Designing an antibody against an acyl carrier protein

The surface this antibody Fv covers is a mostly helical patch on an acyl carrier protein from Nocardiaceae, with exposed hydrophobic side chains, several glutamates and adjoining loops. All structures here are computed, as is every verdict on whether binding rises, falls or holds; nothing is measured.

Target: MTVSDTADRTIAHTVVECINLEVPSVPLDVDRDAELAAYGLNSMKAVEVLFGLEDAFHISIEEDELADDTFVSVQSIVDFLVKEKNVADH

Starting design: VH: EVQLVQSGGDLVQPGGSLRLSCAVSGFDIDKSFLTWVRQAPGRGLEWVSLIRGKIFIRYADSVKGRFTISRDNSKNTLYLQMNSLRVEDTAVYYCARVTSSRGSNYYIQYWGQGTLVTVSS VL: DIQMTQSPSALSASVGDRVTITCQASQDIFNALNWYQQKPGKAPKLLIYDASTLQTGVPSRFSGGGSGTDFTFTISSLQPEDIATYYCHQAFEIPLTFGQGTKVELK

Here is the predicted structure of the unmutated complex.
Amino acid sequence: MTVSDTADRTIAHTVVECINLEVPSVPLDVDRDAELAAYGLNSMKAVEVLFGLEDAFHISIEEDELADDTFVSVQSIVDFLVKEKNVADH
Amino acid sequence: EVQLVQSGGDLVQPGGSLRLSCAVSGFDIDKSFLTWVRQAPGRGLEWVSLIRGKIFIRYADSVKGRFTISRDNSKNTLYLQMNSLRVEDTAVYYCARVTSSRGSNYYIQYWGQGTLVTVSS
Amino acid sequence: DIQMTQSPSALSASVGDRVTITCQASQDIFNALNWYQQKPGKAPKLLIYDASTLQTGVPSRFSGGGSGTDFTFTISSLQPEDIATYYCHQAFEIPLTFGQGTKVELK
């Protein structure tokens, strides 16, 4: 059950772009499992990233849908978008 | 022009309640982080509370459970409801807009004029 | 919580003196460090954000530096209107904490 590598890479690419826009120290080629806090992502900037994700994926995200670890890494954000928001390759 | 105009300061007894108001203009209240910062007489600045929209509300541990930050978008007004007031809550309270440009950190550029709350028997 | 330790708590200096204030964070805050000036009876005024970026309209005698945990604020030539209390402030993580302040007085 490999989620399409192409679809997954497209979602991850968009996620990284949203993050980089708010936290430029996160490189566009960041390791998907890297801890984003190590690059300077904090809870207030995570709210800005969340708004960027809503816009980029045309979704609405509620606070009660977020876990404490949703914004730990690019991969955890991708997993959230796929599993909780049903984002597919668009 | 960004402006924050405060009201609601008073002398109250311990255990009392008070609501502070902060009327804002020049920006969309719902799209900014807004904060309360207080300063006890002769003391330093202490962050109290922060709000952004409906999804981000935070409090300092010293006020959690007693104070409630809120906003009324139709009146472009930020509120701080203070319950179970204590002598140590005596301070000048500032409302402020927390600002960021993309790629920069947050800072507080725009402050209200301050409102004195005195909690005394 | 991130603790901000500001030093000194007070200083006296003459007009024209170089003034240096330091601020230390209890953990890495990158460059998320702001400096404010406050005069008696007034709200704080932002001077510097992102550790070293001068706010528009702030005189060039003010400067800031540092990153990570150790930060400095400098007035290159103290003027009478610079008499105030100065605060560092970290805006990296909730709770948004301030240093305890440095009161700058004329000698």

Numbering is sequential along each chain. Binder residues are marked VH or VL, and unmarked residues are the target's. Each variant is built on and compared with the current lead, initially the starting design.

1. Q: Is the variant with VH F33L, VH F56I and VH Y106L predicted to bind worse than the current lead? A: Yes, far worse. The original aromatics all lie against M44, and VH Y106 also hydrogen-bonds to E48. The variant cannot be placed reliably on the target, so its contacts are unknown, but smaller aliphatic side chains probably cover this patch poorly.

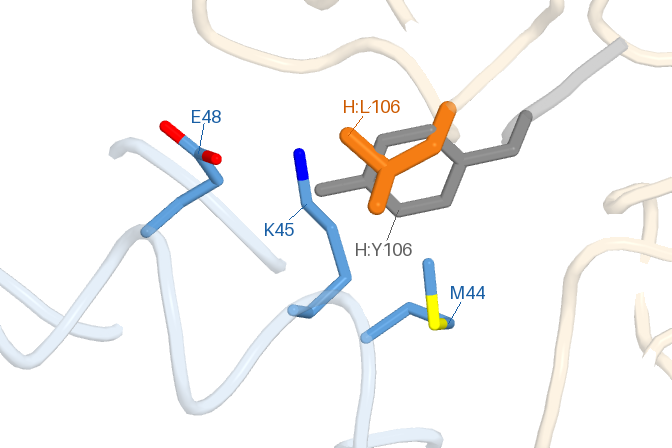
VH Y106L near M44, K45 and E48, with the old side chain gray, the new one orange and target residues blue. The close-ups each come from a single predicted structure, whose polar contacts are dashed; the text goes by what most predictions agree on, which may be fewer bonds.

2. Q: Is combining VH I55R, VH R102E and VH S104G a predicted upgrade? A: No, more of a sidegrade. VH 55 trades contact with F51 for a salt bridge to E54, while VH 102 gives up its bridge to E22 and VH 104 its backbone hydrogen bond to K45. Gains and losses may cancel.

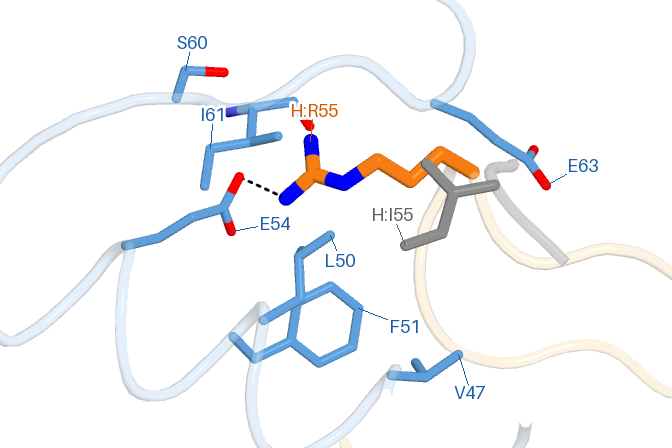
VH I55R among target residues including F51, E54 and E63.

3. Q: Are VH R102E, VH G103D and VH S104G tolerated without loss of predicted affinity? A: Yes, it is about unchanged. The E22 bridge goes again, the new acids only skim the target, and VH 104 keeps its backbone bond to K45. These CDR-H3 side chains seem to contribute little.

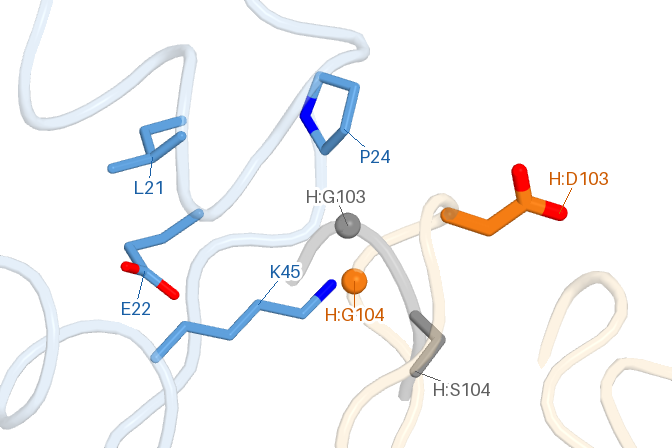
VH G103D and VH S104G near L21, E22, P24 and K45.

4. Q: Would you expect VH S100K to loosen the binder's hold? A: No, it is predicted to tighten it. This CDR-H3 serine hydrogen-bonds to K45, whereas lysine forms salt bridges with E22 and E48. A long, positive side chain apparently suits the space between these acids. This variant becomes the current lead.

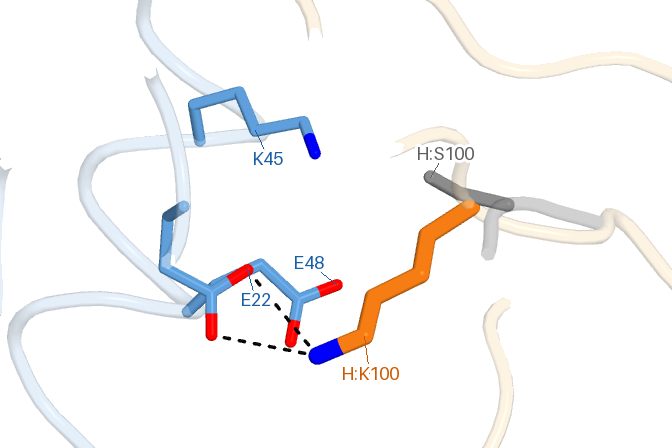
VH S100K near E22, K45 and E48.

5. Q: Is the VH I55K variant predicted to bind worse? A: No, it is about equivalent. In CDR-H2, isoleucine rests against E63, while lysine pairs with E54 and hydrogen-bonds to the I61 backbone. Meanwhile VH K100 loses its bridge to E48, which may offset the gain. The lead stays.

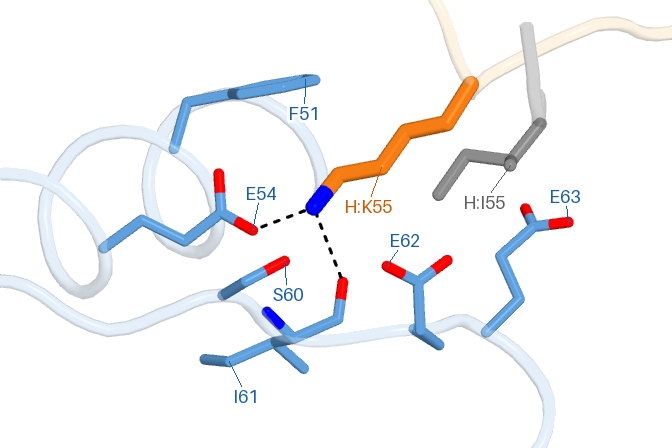
VH I55K among target residues including E54, I61 and E63.

6. Q: Is combining VH R52K, VH I55K and VH Y106H an upgrade? A: Yes, a predicted upgrade. VH K52 preserves arginine's contacts with E48 and F51, and VH K55 now pairs with E62. The compact histidine still touches M44 and K45 and hydrogen-bonds to E48, though tyrosine's bond to the M44 backbone goes. No single mutation can be credited, and all three enter the current lead.

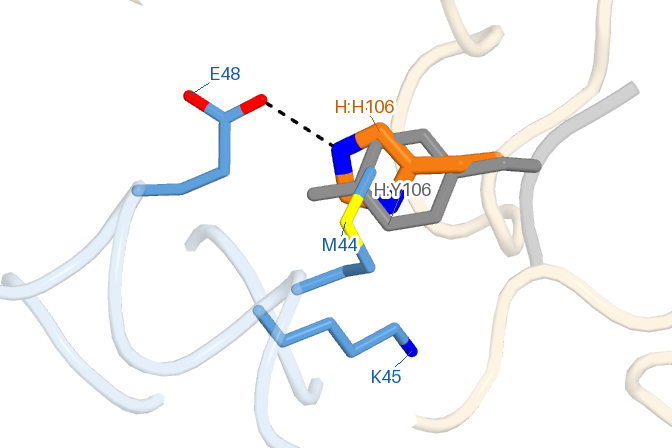
VH Y106H near M44, K45 and E48.

7. Q: Are VH I57L, VH H106S and VL L96A tolerated without loss of affinity? A: No, predicted affinity falls sharply. Serine keeps histidine's contact with M44 but not those with K45 and E48, alanine withdraws from M44, and VH L57 merely grazes E63. Shrinking side chains at the center of the interface probably leaves it underfilled.

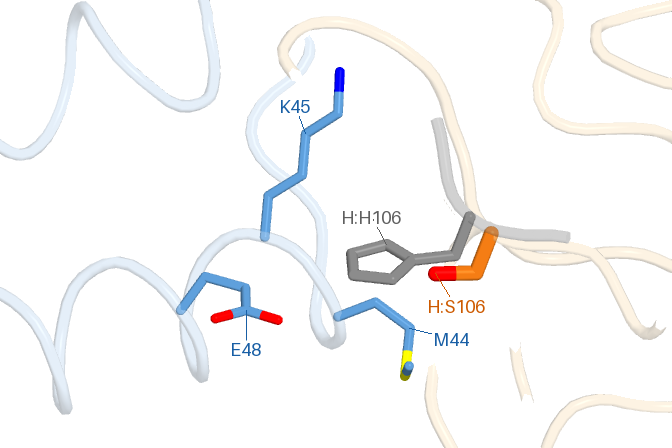
VH H106S near M44, K45 and E48.

8. Q: Would you expect VL F92Y, VL E93Y and VL I94Q to loosen the hold? A: Yes, it loosens in the prediction. In CDR-L3, positions 92 and 93 lose their hydrogen bonds to S43, although glutamine adds one to its backbone and stays against M44. The original loop seems to fit the start of this helix better.

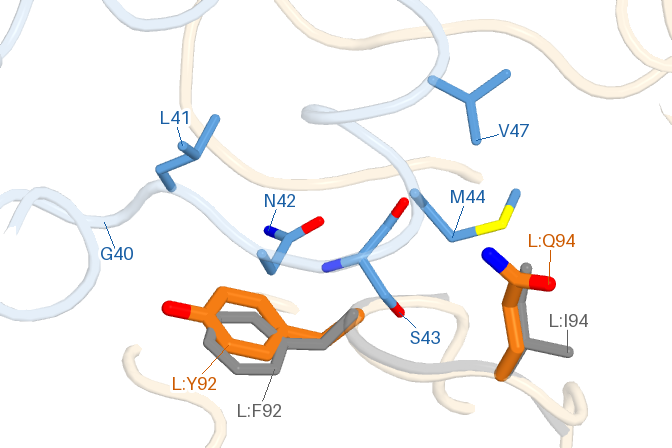
VL F92Y and VL I94Q near target residues including N42, S43 and M44.

9. Q: Is the variant with VH I57K, VH K100R and VL F30N predicted to bind worse? A: No, it is about equivalent. Arginine keeps the E22 bridge and bonds to that residue's backbone, but sits near the like-charged K45. VL 30 loses its packing against A38 and G40, and VH K57 hardly reaches E63. New hydrogen bonds from VH N105 to N42 and K45 may compensate.

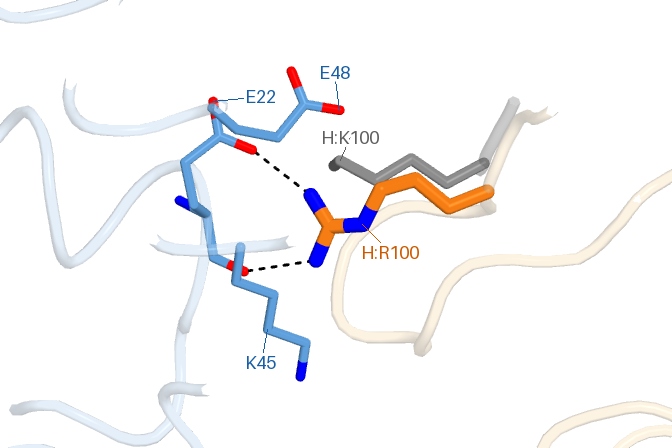
VH K100R near E22, K45 and E48.

10. Q: Is combining VH F33S, VL F30K and VL F92V an upgrade? A: No, a predicted downgrade. Serine abandons the ring's contacts with M44 and V47, and VH L50 also slips off M44. The VL replacements still touch G40 and N42, respectively, so the uncovered hydrophobic patch is a plausible cause.

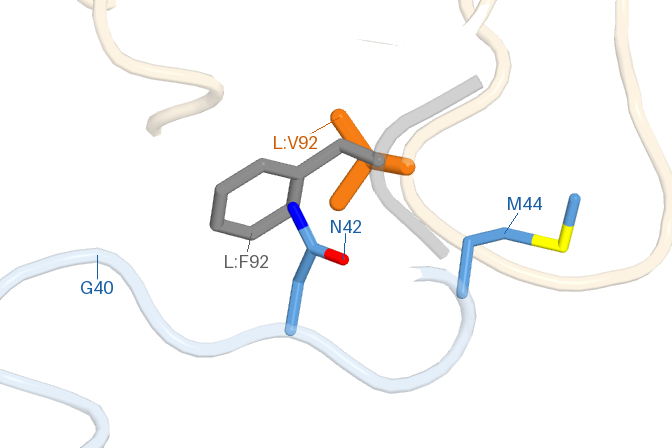
VL F92V near G40, N42 and M44.

11. Q: Are VH V98I, VH H106F and VL F92Y tolerated without loss of affinity? A: No, predicted affinity drops. Isoleucine moves closer to M44, and phenylalanine covers the same residues as histidine but cannot hydrogen-bond to E48. Tyrosine at VL 92 again lacks the backbone bonds to S43. Either polar loss could matter.

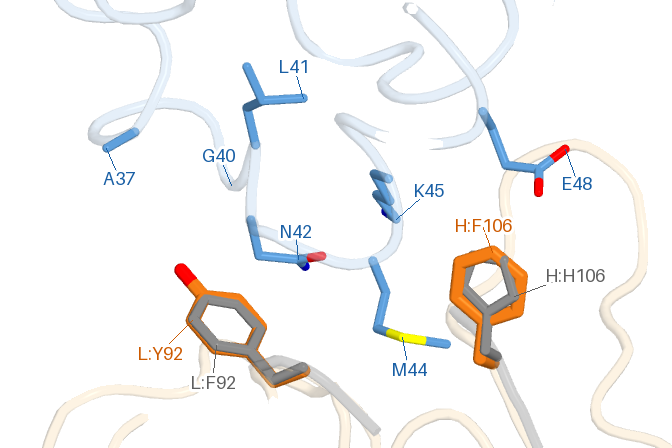
VL F92Y and VH H106F near target residues including N42, M44, K45 and E48.

12. Q: Would you expect VH K52R, VH G103T and VL Q55H to loosen the hold? A: Yes, the modelled hold loosens. Arginine keeps the E48 bridge, threonine gains a backbone bond to K45, and VL 55 stays clear of the target. VH H106 loses contact with K45 and VL F92 a bond to S43, but with other contacts gained, the cause is unclear.

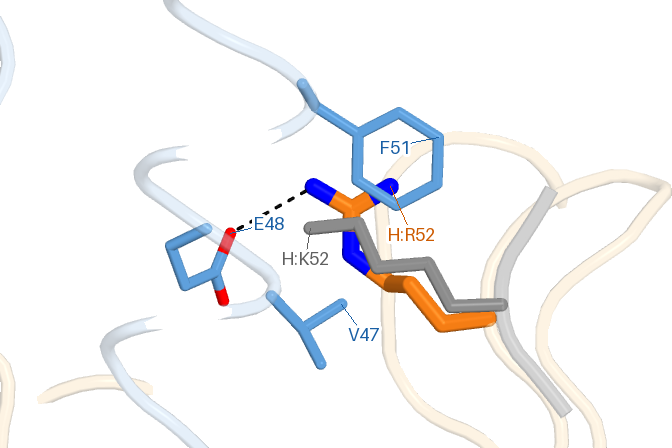
VH K52R near V47, E48 and F51.

13. Q: Is the variant with VH R58Y, VH H106Y and VL F30I predicted to bind worse? A: Yes, it is worse. VH 58 exchanges its salt bridge to E63 for a hydrogen bond and adds contact with V47. VH Y106 keeps the E48 bond but leaves K45, and VL 30 loses A38 and G40. Those losses may outweigh the new packing.

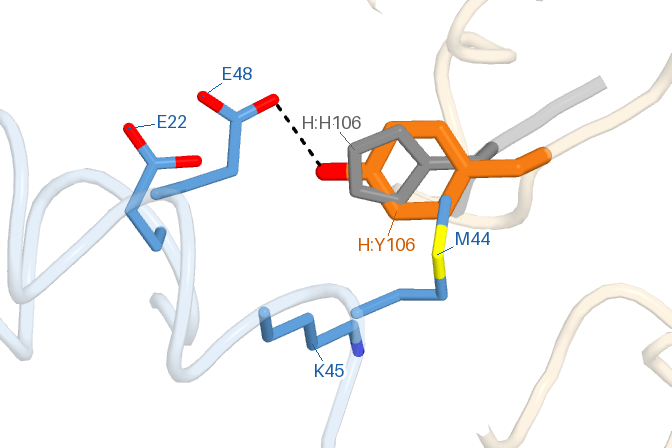
VH H106Y near E22, M44, K45 and E48.

14. Q: Is VL L96N a predicted upgrade? A: No, more of a sidegrade. Leucine lies against M44, and the polar asparagine only brushes it. This CDR-L3 contact appears dispensable, perhaps because other side chains still surround the methionine. The lead is unchanged.

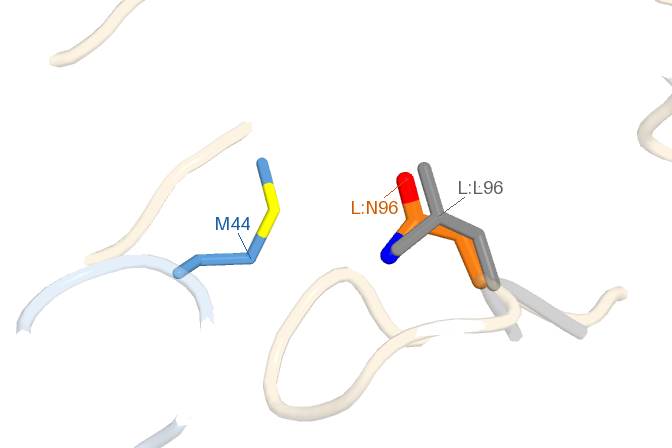
VL L96N near M44.

15. Q: Are VH K52R, VH H106I and VL L96I tolerated without loss of affinity? A: No, the predicted loss is large. Arginine keeps lysine's contacts, but VH I106 loses K45 and E48, and VL I96 loses M44. Since weakening the VL 96 contact alone is tolerated, suspicion falls mainly on the missing ring at VH 106.

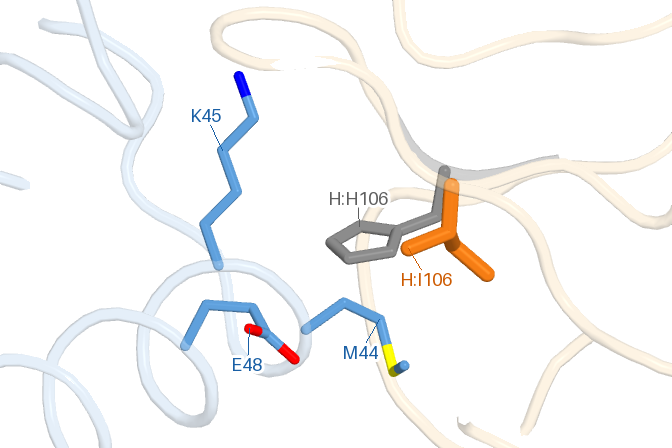
VH H106I near M44, K45 and E48.

16. Q: Would you expect VH L50F, VH N105D and VL F30H to loosen the hold? A: Yes, it is predicted to loosen. VH 50 still meets M44, and aspartate gains a salt bridge to K45 and a hydrogen bond to N42. However, VL 30 only skims A38 and G40, and VL E93 loses its bond to S43. The contacts single out no cause.

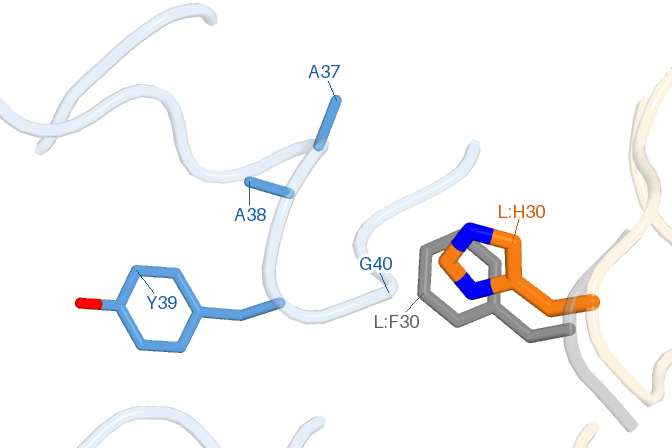
VL F30H near A37, A38, Y39 and G40.

17. Q: Is the VH V98I variant predicted to bind worse? A: No, it is about equivalent. The extra carbon turns a glancing contact with M44 into firmer packing, to no evident benefit. This suggests that the loss in variant 11 comes from its other mutations.

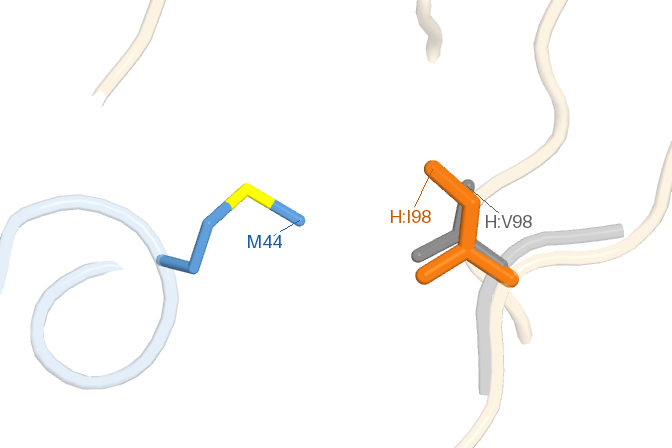
VH V98I near M44.

18. Q: Is combining VH R58Y, VH S104G and VL L96N an upgrade? A: Yes, a predicted upgrade. Tyrosine replaces the E63 salt bridge with a hydrogen bond and covers V47, while VH F56 gains contact with L50 and E54. VH G104 and VL N96 touch the target only lightly. Broader CDR-H2 packing may explain the gain, though VH R58Y is never tried alone and also appears in the weaker variant 13. All three mutations are kept.

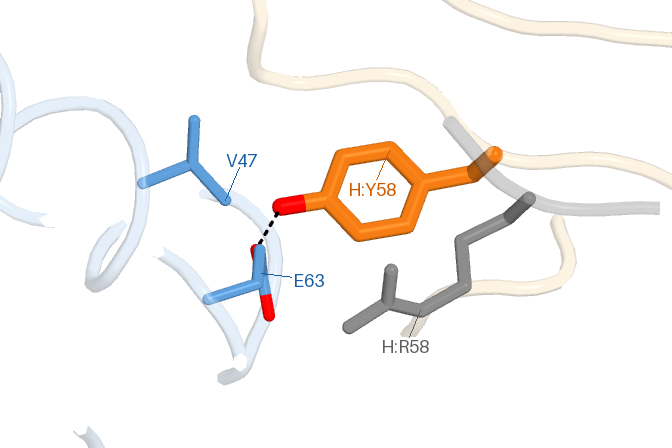
VH R58Y near V47 and E63.

Variant 18 is the best design overall, with a confidently modelled interface and far better predicted binding than the start. It carries VH R52K, VH I55K, VH R58Y, VH S100K, VH S104G, VH Y106H and VL L96N.

Final design: VH: EVQLVQSGGDLVQPGGSLRLSCAVSGFDIDKSFLTWVRQAPGRGLEWVSLIKGKKFIYYADSVKGRFTISRDNSKNTLYLQMNSLRVEDTAVYYCARVTKSRGGNHYIQYWGQGTLVTVSS VL: DIQMTQSPSALSASVGDRVTITCQASQDIFNALNWYQQKPGKAPKLLIYDASTLQTGVPSRFSGGGSGTDFTFTISSLQPEDIATYYCHQAFEIPNTFGQGTKVELK

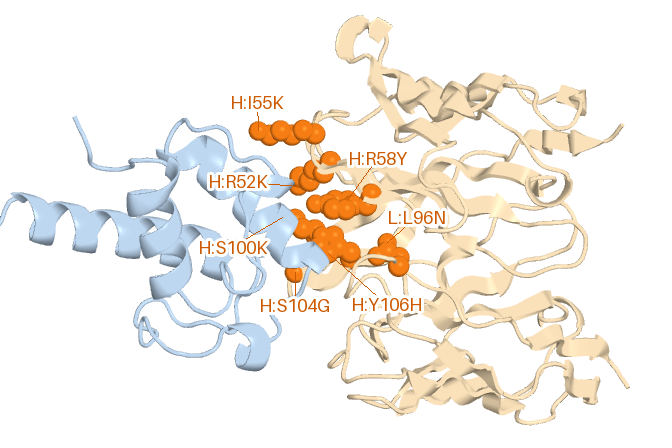
The final complex, with the target pale blue, the binder pale orange and side chains that differ from the start as orange spheres.

What does this target want from a binder? The predictions favor aromatic cover over M44, V47, L50 and F51, shared among VH F33, VH F56 and VH Y58. At VH 106 they favor a ring that can hydrogen-bond to E48 while touching M44 and K45, with histidine in the best designs. Positive side chains suit the surrounding glutamates: lysine at VH 100 faces E22 and is the only mutation shown to help by itself, while VH K52 meets E48 and VH K55 meets E54 and E62. VL F92, VL E93 and VL I94 hold the stretch from N42 to M44 through packing and hydrogen bonds.

Judging from combined mutations, the predictions disfavor small or aliphatic residues at VH 33 and VH 106, and tyrosine at VL 92. VH 98, VH 102 and VL 96 look more forgiving, and an added salt bridge or closer contact does not by itself ensure better predicted binding.